Nanobody mutants against a Hydrogenovibrio PilZ domain-containing protein

The target is a PilZ domain-containing protein from Hydrogenovibrio.

Target sequence: MLFNNPSVHTERAARVRGQTVTVDAVLTEISISGVVVISPKRASIGTRVEVFFEIPAKGYFRELSTTGFVEHFHSADNGFLLGIRFEDVPDEIKDYIQDFIDYKERLHQLGKKTHHKPDNS

Starting nanobody, numbered sequentially rather than by an antibody scheme: DVQLVESGGGLVQPGGSLRLSCAASESTASIYNMAWYRQGPGEQRELVAVILVSGITAYADSVKGRFTISRDNAKNMVYLLMSNLRPEDTAVYYCNRLFREPWGQGTQVTVSS

Predicted starting complex, target first:
């Protein structure tokens, strides 16, 4: 599977940069090993891309980027679902992503105990 | 953790239809991106359908136009409606969160005359 690490869903702006084109996309799932985005343009499996996104981590909003390869491609209702496996992620970026995952998991657990809906962002 | 139980499989003739169900133990189907996977005899497991929290759906090319994924948040259920079934759709079908290894025993679908 694309993720062999914990992942969380989200709904945040992202950008995906290929060789000649950069598109605005929506980040829908994130882990330290990869991401899922909804893209307005298709990308072939094996395409190397750079993904830009912003997450709250370690007290601040972090503007992050990392490179990866399109490993999954599926037609979606309003575009294309791309599963992107990161190729080499610096430890600092992994730490930010893991902090965001831990935060989302804590919100989910708190929402269950208080019957409030967890924050999806 | 989340418990997911697949059901609705069976033996069906080519061209037939089946609806698979995925019952979640909690309100988890509404807060996770969910997927159906399948594994045929001697094959690797493949993702066939996705439904995102936003309601957006996506499909593998091999099933596009024949399969429909849906979700009923009130019942905490995810469904896969399979139409115009072919012998190559024979597999054990699993549900789980998107891009997670399936946990359950799955439900067998056999398409044979």
């Amino acid at each position: 599977m694309l993720f062999n690490n914990p992942s969380v869903h989200t709904e945040r702006a992202a950008r995906v940069r290929g060789q000649t084109v950069t598109v605005d996309a929506v980040l829908t799932e994130i882990s330290i090993s990869g991401v899922v985005v909804i893209s307005p343009k298709r990308a072939s499996i094996g395409t190397r891309v750079e993904v830009f996104f912003e997450i709250p981590a370690k007290g601040y909003f972090r503007e992050l980027s990392t490179t990866g390869f399109v490993e999954h491609f599926h037609s979606a209702d309003n575009g294309f679902l791309l599963g992107i496996r990161f190729e080499d992620v610096p430890d600092e970026i992994k730490d930010y992503i893991q902090d965001f995952i831990d935060y989302k998991e804590r919100l989910h657990q708190l929402g269950k105990k208080t019957h409030h809906k967890p924050d999806n962002s | 953790d989340v418990q997911l139980v697949e059901s609705g499989g069976g033996l069906v003739q080519p061209g037939g239809s089946l609806r698979l169900s995925c019952a979640a133990s909690e309100s988890t189907a509404s807060i996770y991106n969910m997927a159906w996977y399948r594994q045929g005899p001697g094959e690797q497991r493949e993702l066939v359908a996705v439904i995102l929290v936003s309601g957006i759906t996506a499909y593998a090319d091999s099933v596009k136009g024949r399969f429909t994924i849906s979700r009923d948040n009130a019942k905490n259920m995810v469904y896969l409606l399979m139409s115009n079934l072919r012998p190559e759709d024979t597999a054990v079908y699993y549900c789980n969160r998107l891009f997670r290894e399936p946990w359950g025993q799955g439900t067998q679908v056999t398409v044979s005359s």

All structures and outcomes here are computed predictions, untested by experiment.

Mutant 1. Leu52Gln, Thr57Asp and Phe99Leu together make a far poorer predicted binder than the starting design, which remains the parent. In the parent's CDR2, Leu52 rests against target Thr28 and Ile38, and Thr57 pairs backbones with target Asp77. Phe99 in CDR3 lies among target Leu2, Phe3, Val36 and His72. The mutant cannot be placed reliably, and lost hydrophobic contact or repulsion from Asp77 could each contribute.

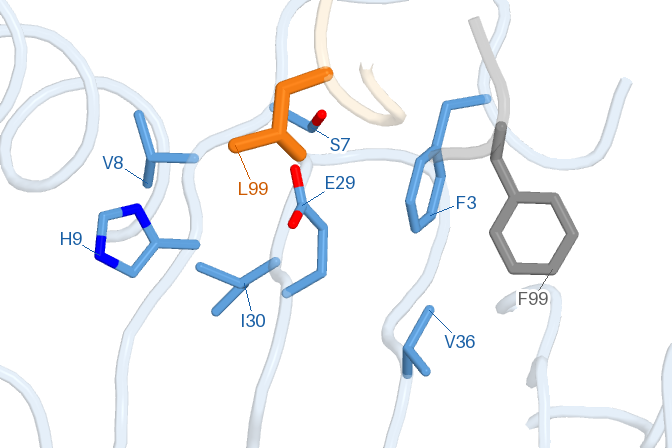
Phe99Leu overlaid on the parent's pose near target Phe3, Ser7 and Val36, with the old side chain gray, the new one orange and target residues blue. In every panel, a dashed line is a polar contact in that particular model; the discussion ignores those that don't recur across predictions.

Mutant 2. With Leu52Ile, Ser54Asp and Arg97Tyr, predicted binding is much weaker, and no dependable pose emerges. Ser54 in CDR2 grazes target Glu11, so aspartate may bring like charges together. Tyrosine replaces the CDR3 arginine that hydrogen-bonds to the backbone of target Ser7, while isoleucine reshapes the contact with target Thr28 and Ile38. Their effects cannot be separated.

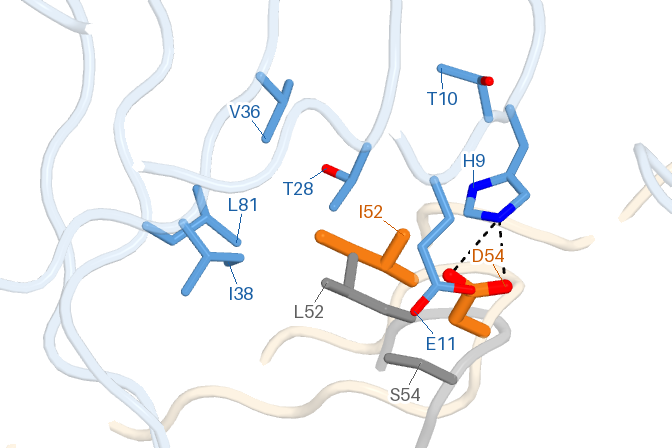
Leu52Ile and Ser54Asp near target Glu11, Thr28 and Ile38.

Mutant 3. Thr57Arg is expected to enhance affinity and becomes the parent. Arginine keeps the backbone pairing with target Asp77 and adds further hydrogen bonding and a salt bridge to it. A long, positive side chain plausibly suits this acidic loop residue. In CDR1, Asn33 also gains a hydrogen bond to target Thr28.

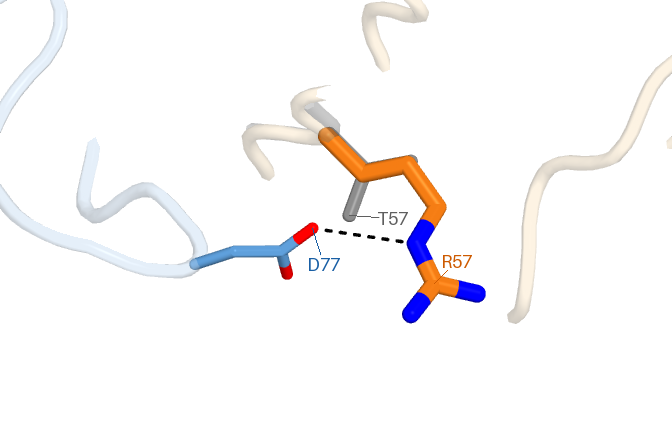
Thr57Arg beside target Asp77.

Mutant 4. Asn33Leu, Val53Ser and Ala58Thr come out far behind in the prediction, without a credible pose. Leucine cannot reproduce the hydrogen bonds from Asn33 to target Thr28 and Glu29. In CDR2, serine offers target His9 less nonpolar surface than valine, and threonine may crowd the spot where Ala58 meets target Ala76 and Leu81. Any of these could be responsible.

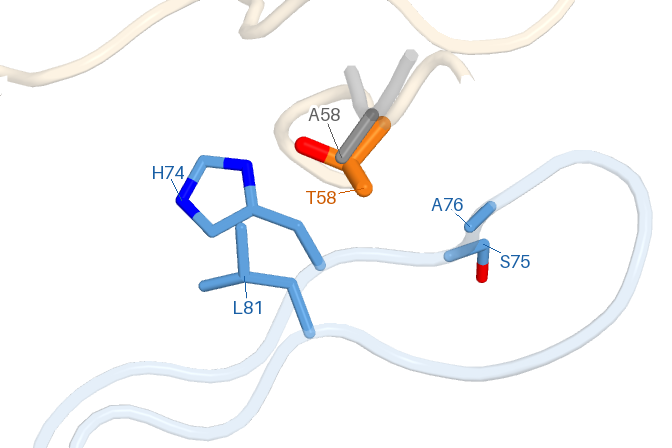
Ala58Thr near target His74, Ser75, Ala76 and Leu81.

Mutant 5. Phe99Ile alone underperforms badly in silico. The parent's ring reaches target Leu2, Phe3, Val36 and His72, whereas the isoleucine mutant has no trustworthy placement. Hydrophobicity by itself is evidently not enough at this position.

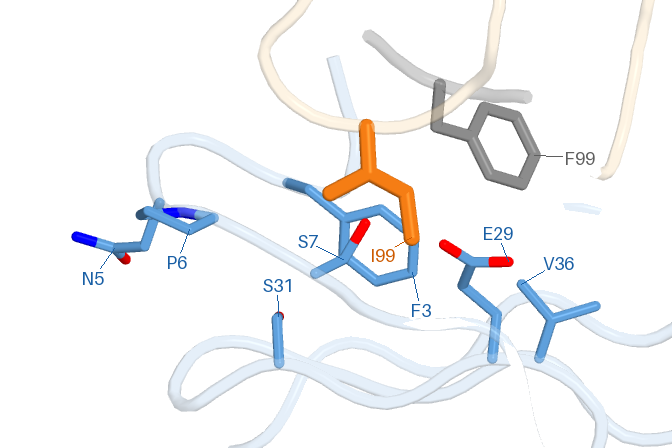
Phe99Ile overlaid on the parent's pose near target Phe3, Ser7 and Val36.

Mutant 6. Val53Ile is expected to reduce affinity. Both side chains touch target His9, but the binder's Arg97 and Arg100 lose their hydrogen bonds to target Ser7, and Asn33 loses one to target Thr28. Framework Leu47 gains a backbone hydrogen bond to target His74. The extra methylene may nudge the binder enough to disturb nearby polar contacts.

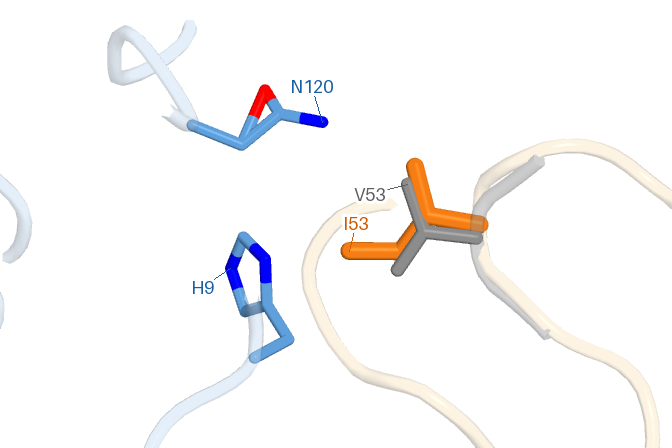
Val53Ile near target His9 and Asn120.

Mutant 7. Arg57Tyr is a poorer predicted binder. Tyrosine retains the backbone hydrogen bonds to target Asp77 and leans against it, but cannot form the salt bridge. Framework Lys64 also leaves target Ser75, and new CDR3 contacts with target Leu81 and Phe3 do not compensate. Charge probably serves better than bulk here.

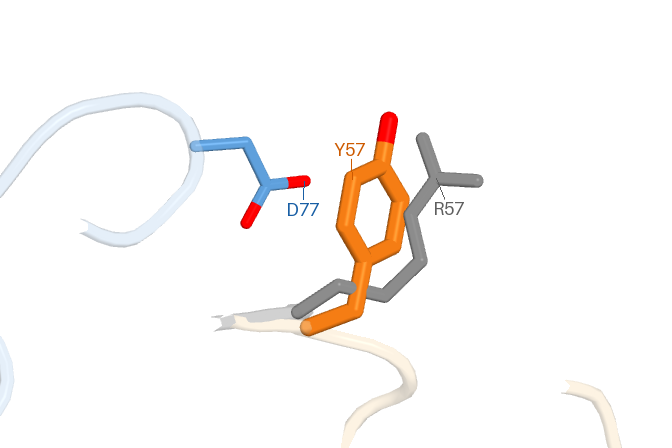
Arg57Tyr beside target Asp77.

Mutant 8. Phe99Thr leaves predicted binding about the same and is not carried forward. Threonine gives up the ring's contacts and touches target Met1 and Ser7 instead, while the binder's Leu47 and Leu98 pick up target Leu2. The target's N-terminal segment may resettle around the smaller residue, although the contacts do not explain why threonine is tolerated when isoleucine is not.

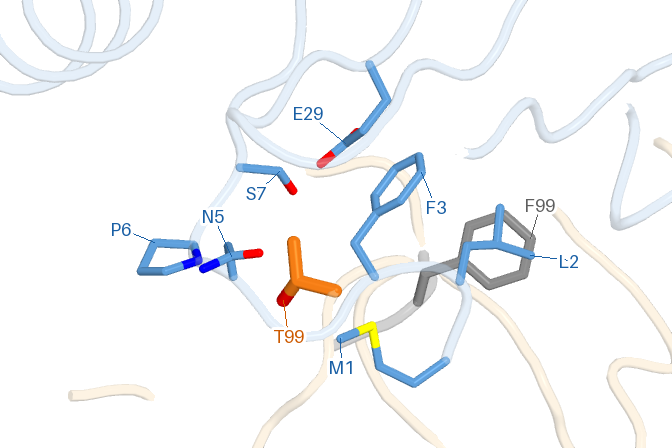
Phe99Thr near target Met1, Leu2, Phe3 and Ser7.

Mutant 9. Ile56Ser comes out level in the prediction, so the parent stays. This CDR2 isoleucine contacts target Ile38 and Asn78, whereas serine only brushes target Asp77 and Asn78. The binder's Tyr59 and Lys64 let go of target Ser75, while Arg97 gains a salt bridge to target Glu29 and Phe99 pairs backbones with target Phe3. These changes may offset one another.

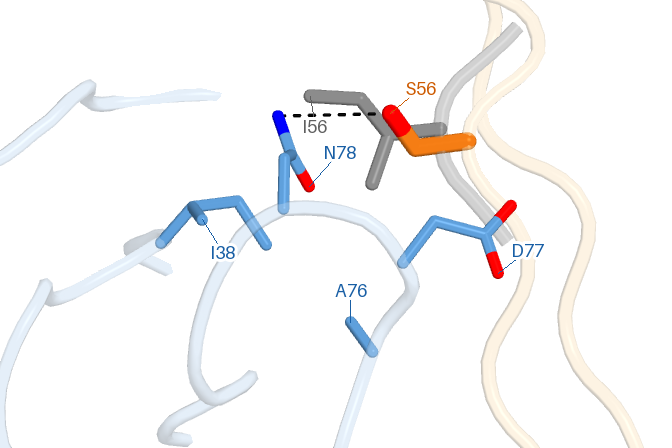
Ile56Ser near target Ile38, Asp77 and Asn78.

Mutant 10. Asn33Glu is expected to reduce affinity sharply, and its pose is unresolved. The neutral amide of Asn33 hydrogen-bonds to target Thr28, including its backbone, and to target Glu29. Glutamate is longer, normally cannot donate a side-chain hydrogen bond, and would probably repel Glu29.

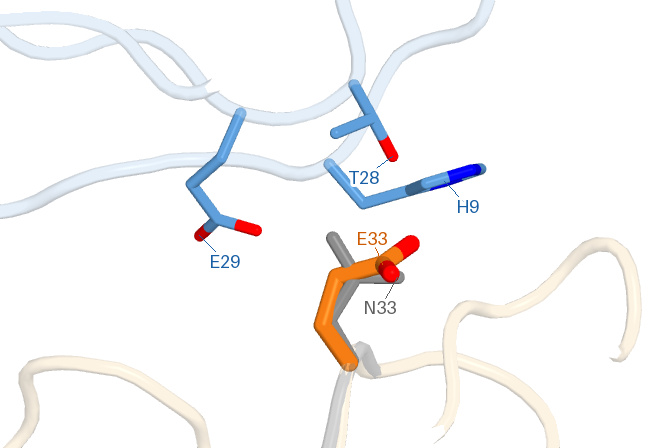
Asn33Glu overlaid on the parent's pose near target His9, Thr28 and Glu29.

Mutant 11. For Phe99Asn, predicted binding is far weaker. Asparagine touches target Met1 and hydrogen-bonds to the backbone of target Phe3, but abandons the ring's nonpolar contacts. The binder's Leu98 also shifts from target Val36 to Glu29, and Arg97 loses its bond to target Ser7. Since threonine is tolerated, this wider CDR3 disruption may matter more than the missing ring.

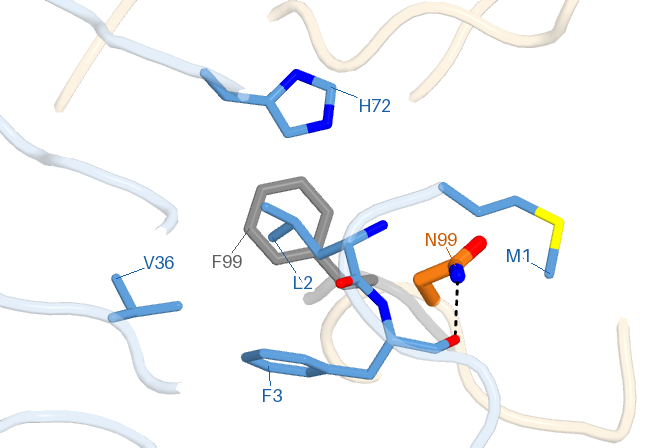
Phe99Asn near target Met1, Leu2, Phe3, Val36 and His72.

Mutant 12. Leu52Pro falls far behind in the prediction. The binder adopts a different pose, in which proline only skims target Ala13 in place of leucine's contacts with target Thr28 and Ile38. Proline removes both a projecting hydrophobic side chain and a backbone NH, so it may distort CDR2 as well.

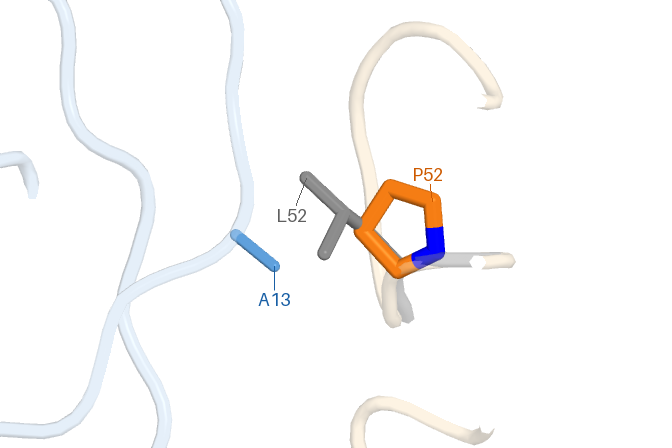
Leu52Pro near target Ala13, with the parent superposed on the mutant.

Mutant 13. Asn33Leu on its own is a much poorer predicted binder, with no convincing placement. Leucine is close to asparagine in size but cannot make its hydrogen bonds to target Thr28 and Glu29. Together with the glutamate result, this suggests a need for a neutral polar group. This mutation could by itself account for mutant 4.

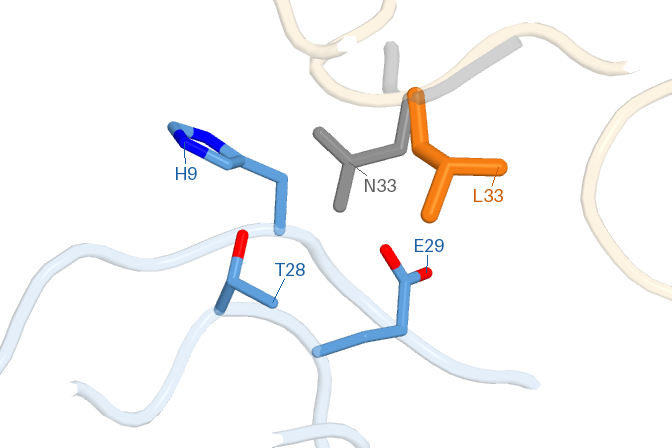
Asn33Leu overlaid on the parent's pose near target His9, Thr28 and Glu29.

Mutant 14. Tyr59Val, Arg97Gly and Leu98Tyr underperform by a wide margin in silico, and the pose is uncertain. In the parent, Tyr59 in CDR2 pairs backbones with target Ser75, Arg97 bonds to target Ser7, and Leu98 sits against target Val36. Glycine may loosen CDR3 and tyrosine may crowd Val36, but no mutation is isolated.

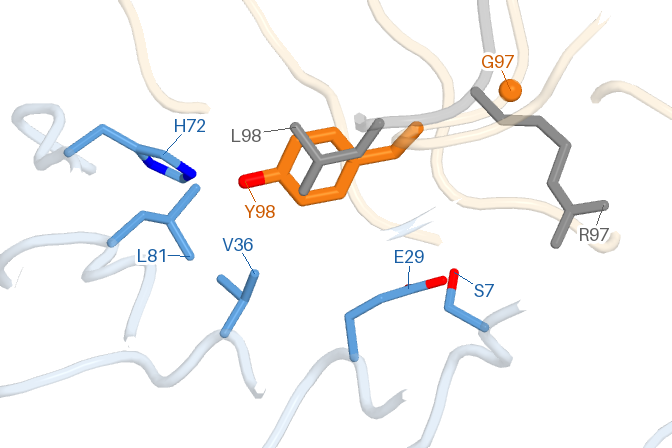
Leu98Tyr and Arg97Gly near target Ser7, Glu29 and Val36.

Mutant 15. Ile31Val, Ser54Asn and Phe99Tyr give a better predicted binder, and all three join Arg57 in the new parent. Val31 in CDR1 keeps the contact with His108 on a target helix. Asn54 hydrogen-bonds to target Glu11, which serine hardly reaches. Tyr99 preserves the ring's contacts and adds backbone pairing with target Phe3. Elsewhere, Arg97 gains a salt bridge to target Glu29, while Tyr59 loses its pairing with target Ser75. The credit belongs to the set.

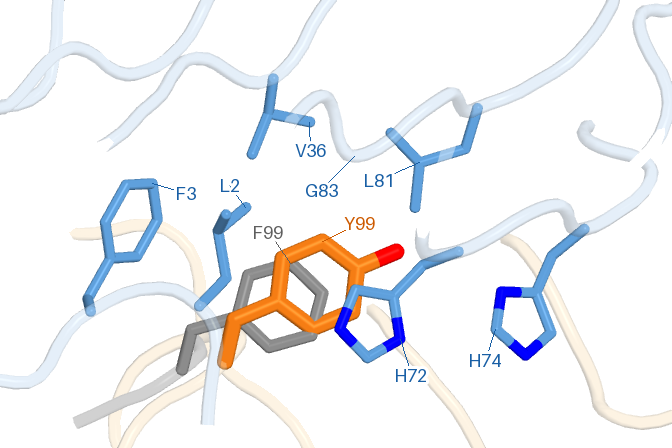
Phe99Tyr among target Leu2, Phe3, Val36, His72 and Leu81.

Mutant 16. Val31Ala makes little difference to predicted affinity and is not kept. Alanine gives up valine's close contact with target His108 and only lightly meets target His9, His108 and Asn120. The binder's Arg100 also loses a hydrogen bond to the backbone of target Asn5. Packing at position 31 seems to contribute little.

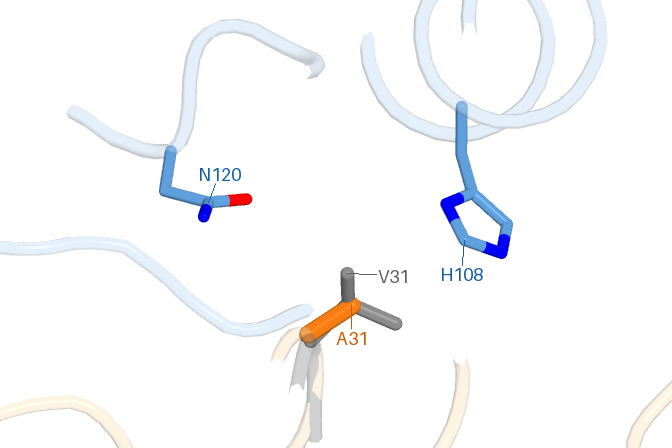
Val31Ala near target His108 and Asn120.

Mutant 17. Tyr59Gly outperforms the parent in silico and replaces it. Tyrosine scarcely contacts target His74 and Ser75, whereas glycine restores backbone pairing with Ser75, perhaps because its flexibility lets the chain settle against the target strand. The binder's Glu26 gains a hydrogen bond to target His108, Leu52 moves from target Leu81 back to Thr28, and Tyr99 reaches Leu81. Arg57 loses its salt bridge to target Asp77, so that interaction appears dispensable in this setting.

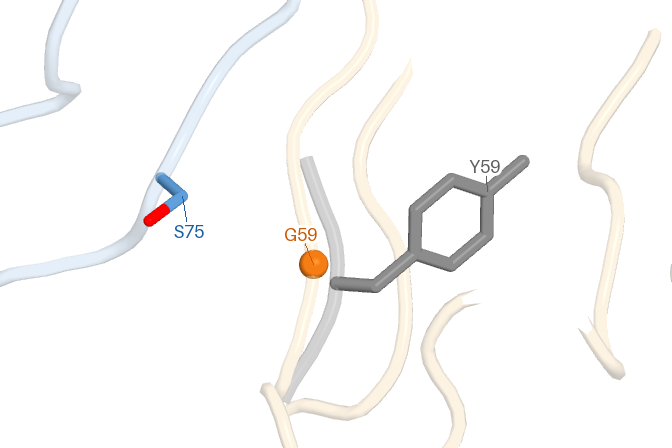
Tyr59Gly beside target Ser75.

Mutant 18. Predicted binding is weaker with Val31His, Ile56Tyr and Tyr99Leu. His31 adds a hydrogen bond to target His108 while the binder's Glu26 loses its own, and Tyr56 touches target Asn78 much as isoleucine does. Leu99 pairs backbones with target Leu2 and Phe3 and still meets target His72, but no longer reaches target Val36 or Leu81. That shorter reach is a plausible cause, though it is not tested alone.

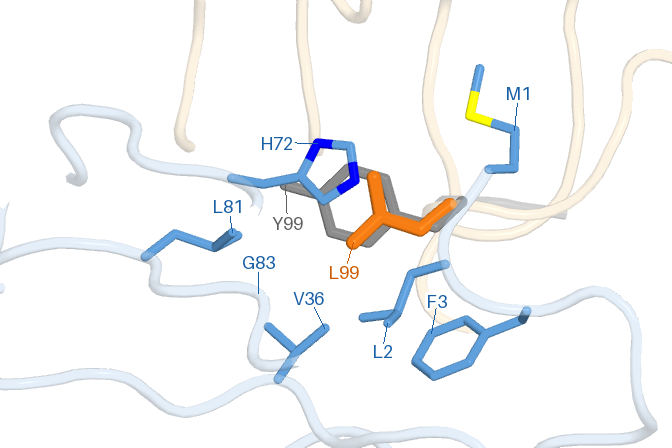
Tyr99Leu near target Leu2, Phe3, Val36, His72 and Leu81.

Mutant 19. Leu52Phe, Ile56Val and Tyr99Gln are expected to reduce affinity greatly. Phe52 extends leucine's contacts to target Val36 and Leu81, Val56 stays against target Asn78, and Gln99 retains only target Phe3, without backbone pairing. The binder's Val50 loses target Leu81, and Asn33 loses a bond to target Thr28. The larger ring may displace its neighbors while glutamine leaves nonpolar surface uncovered.

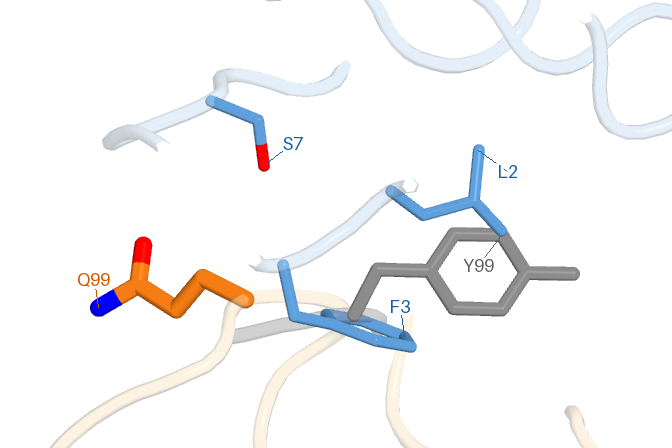
Tyr99Gln near target Leu2, Phe3 and Ser7, with the parent superposed on the mutant.

The best design is mutant 17, carrying Ile31Val, Ser54Asn, Thr57Arg, Tyr59Gly and Phe99Tyr. It is a far better predicted binder than the starting nanobody, and its interface is modelled with confidence.

Final sequence: DVQLVESGGGLVQPGGSLRLSCAASESTASVYNMAWYRQGPGEQRELVAVILVNGIRAGADSVKGRFTISRDNAKNMVYLLMSNLRPEDTAVYYCNRLYREPWGQGTQVTVSS

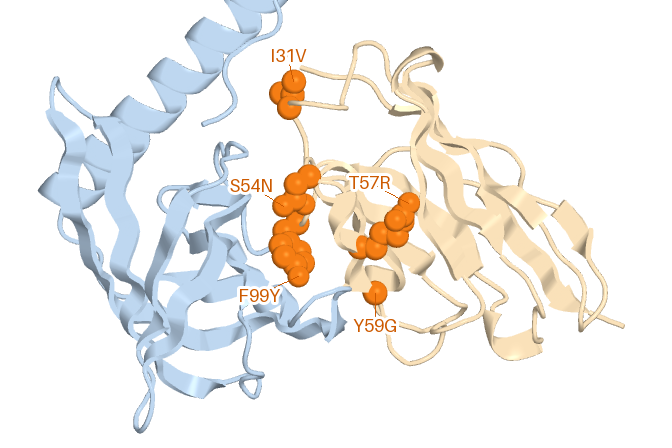
The whole final complex, with the target pale blue, the binder pale orange and side chains that differ from the start as orange spheres.

Against this target, the predictions favor nonpolar cover of the strand residues Val36, Ile38 and Leu81, supplied by the binder's Val50, Leu52, Ala58, Leu98 and Tyr99. An aromatic ring at binder position 99 links that surface to the target's N-terminal Leu2 and Phe3. Threonine is tolerated there, but isoleucine and asparagine are strongly disfavored. Leucine is the safest choice at 52, although only proline is tried there alone.

Around this patch, the predictions favor hydrogen-bond donors facing the target's acidic residues: Asn33 and Arg97 at Glu29, Asn54 at Glu11, and Arg57 at Asp77. Asn33 has the clearest support, while Arg97 and Asn54 are varied only in combinations. Backbone pairing with target Ser75 and Asp77 holds CDR2 in the final model, with glycine preferred to tyrosine at binder position 59 and valine to isoleucine at 53. Binder positions 31 and 56 accept smaller side chains. The predictions argue against putting acids opposite the target's acids, replacing Asn33 with a nonpolar residue, placing proline at 52, or trading arginine for aromatic bulk at 57.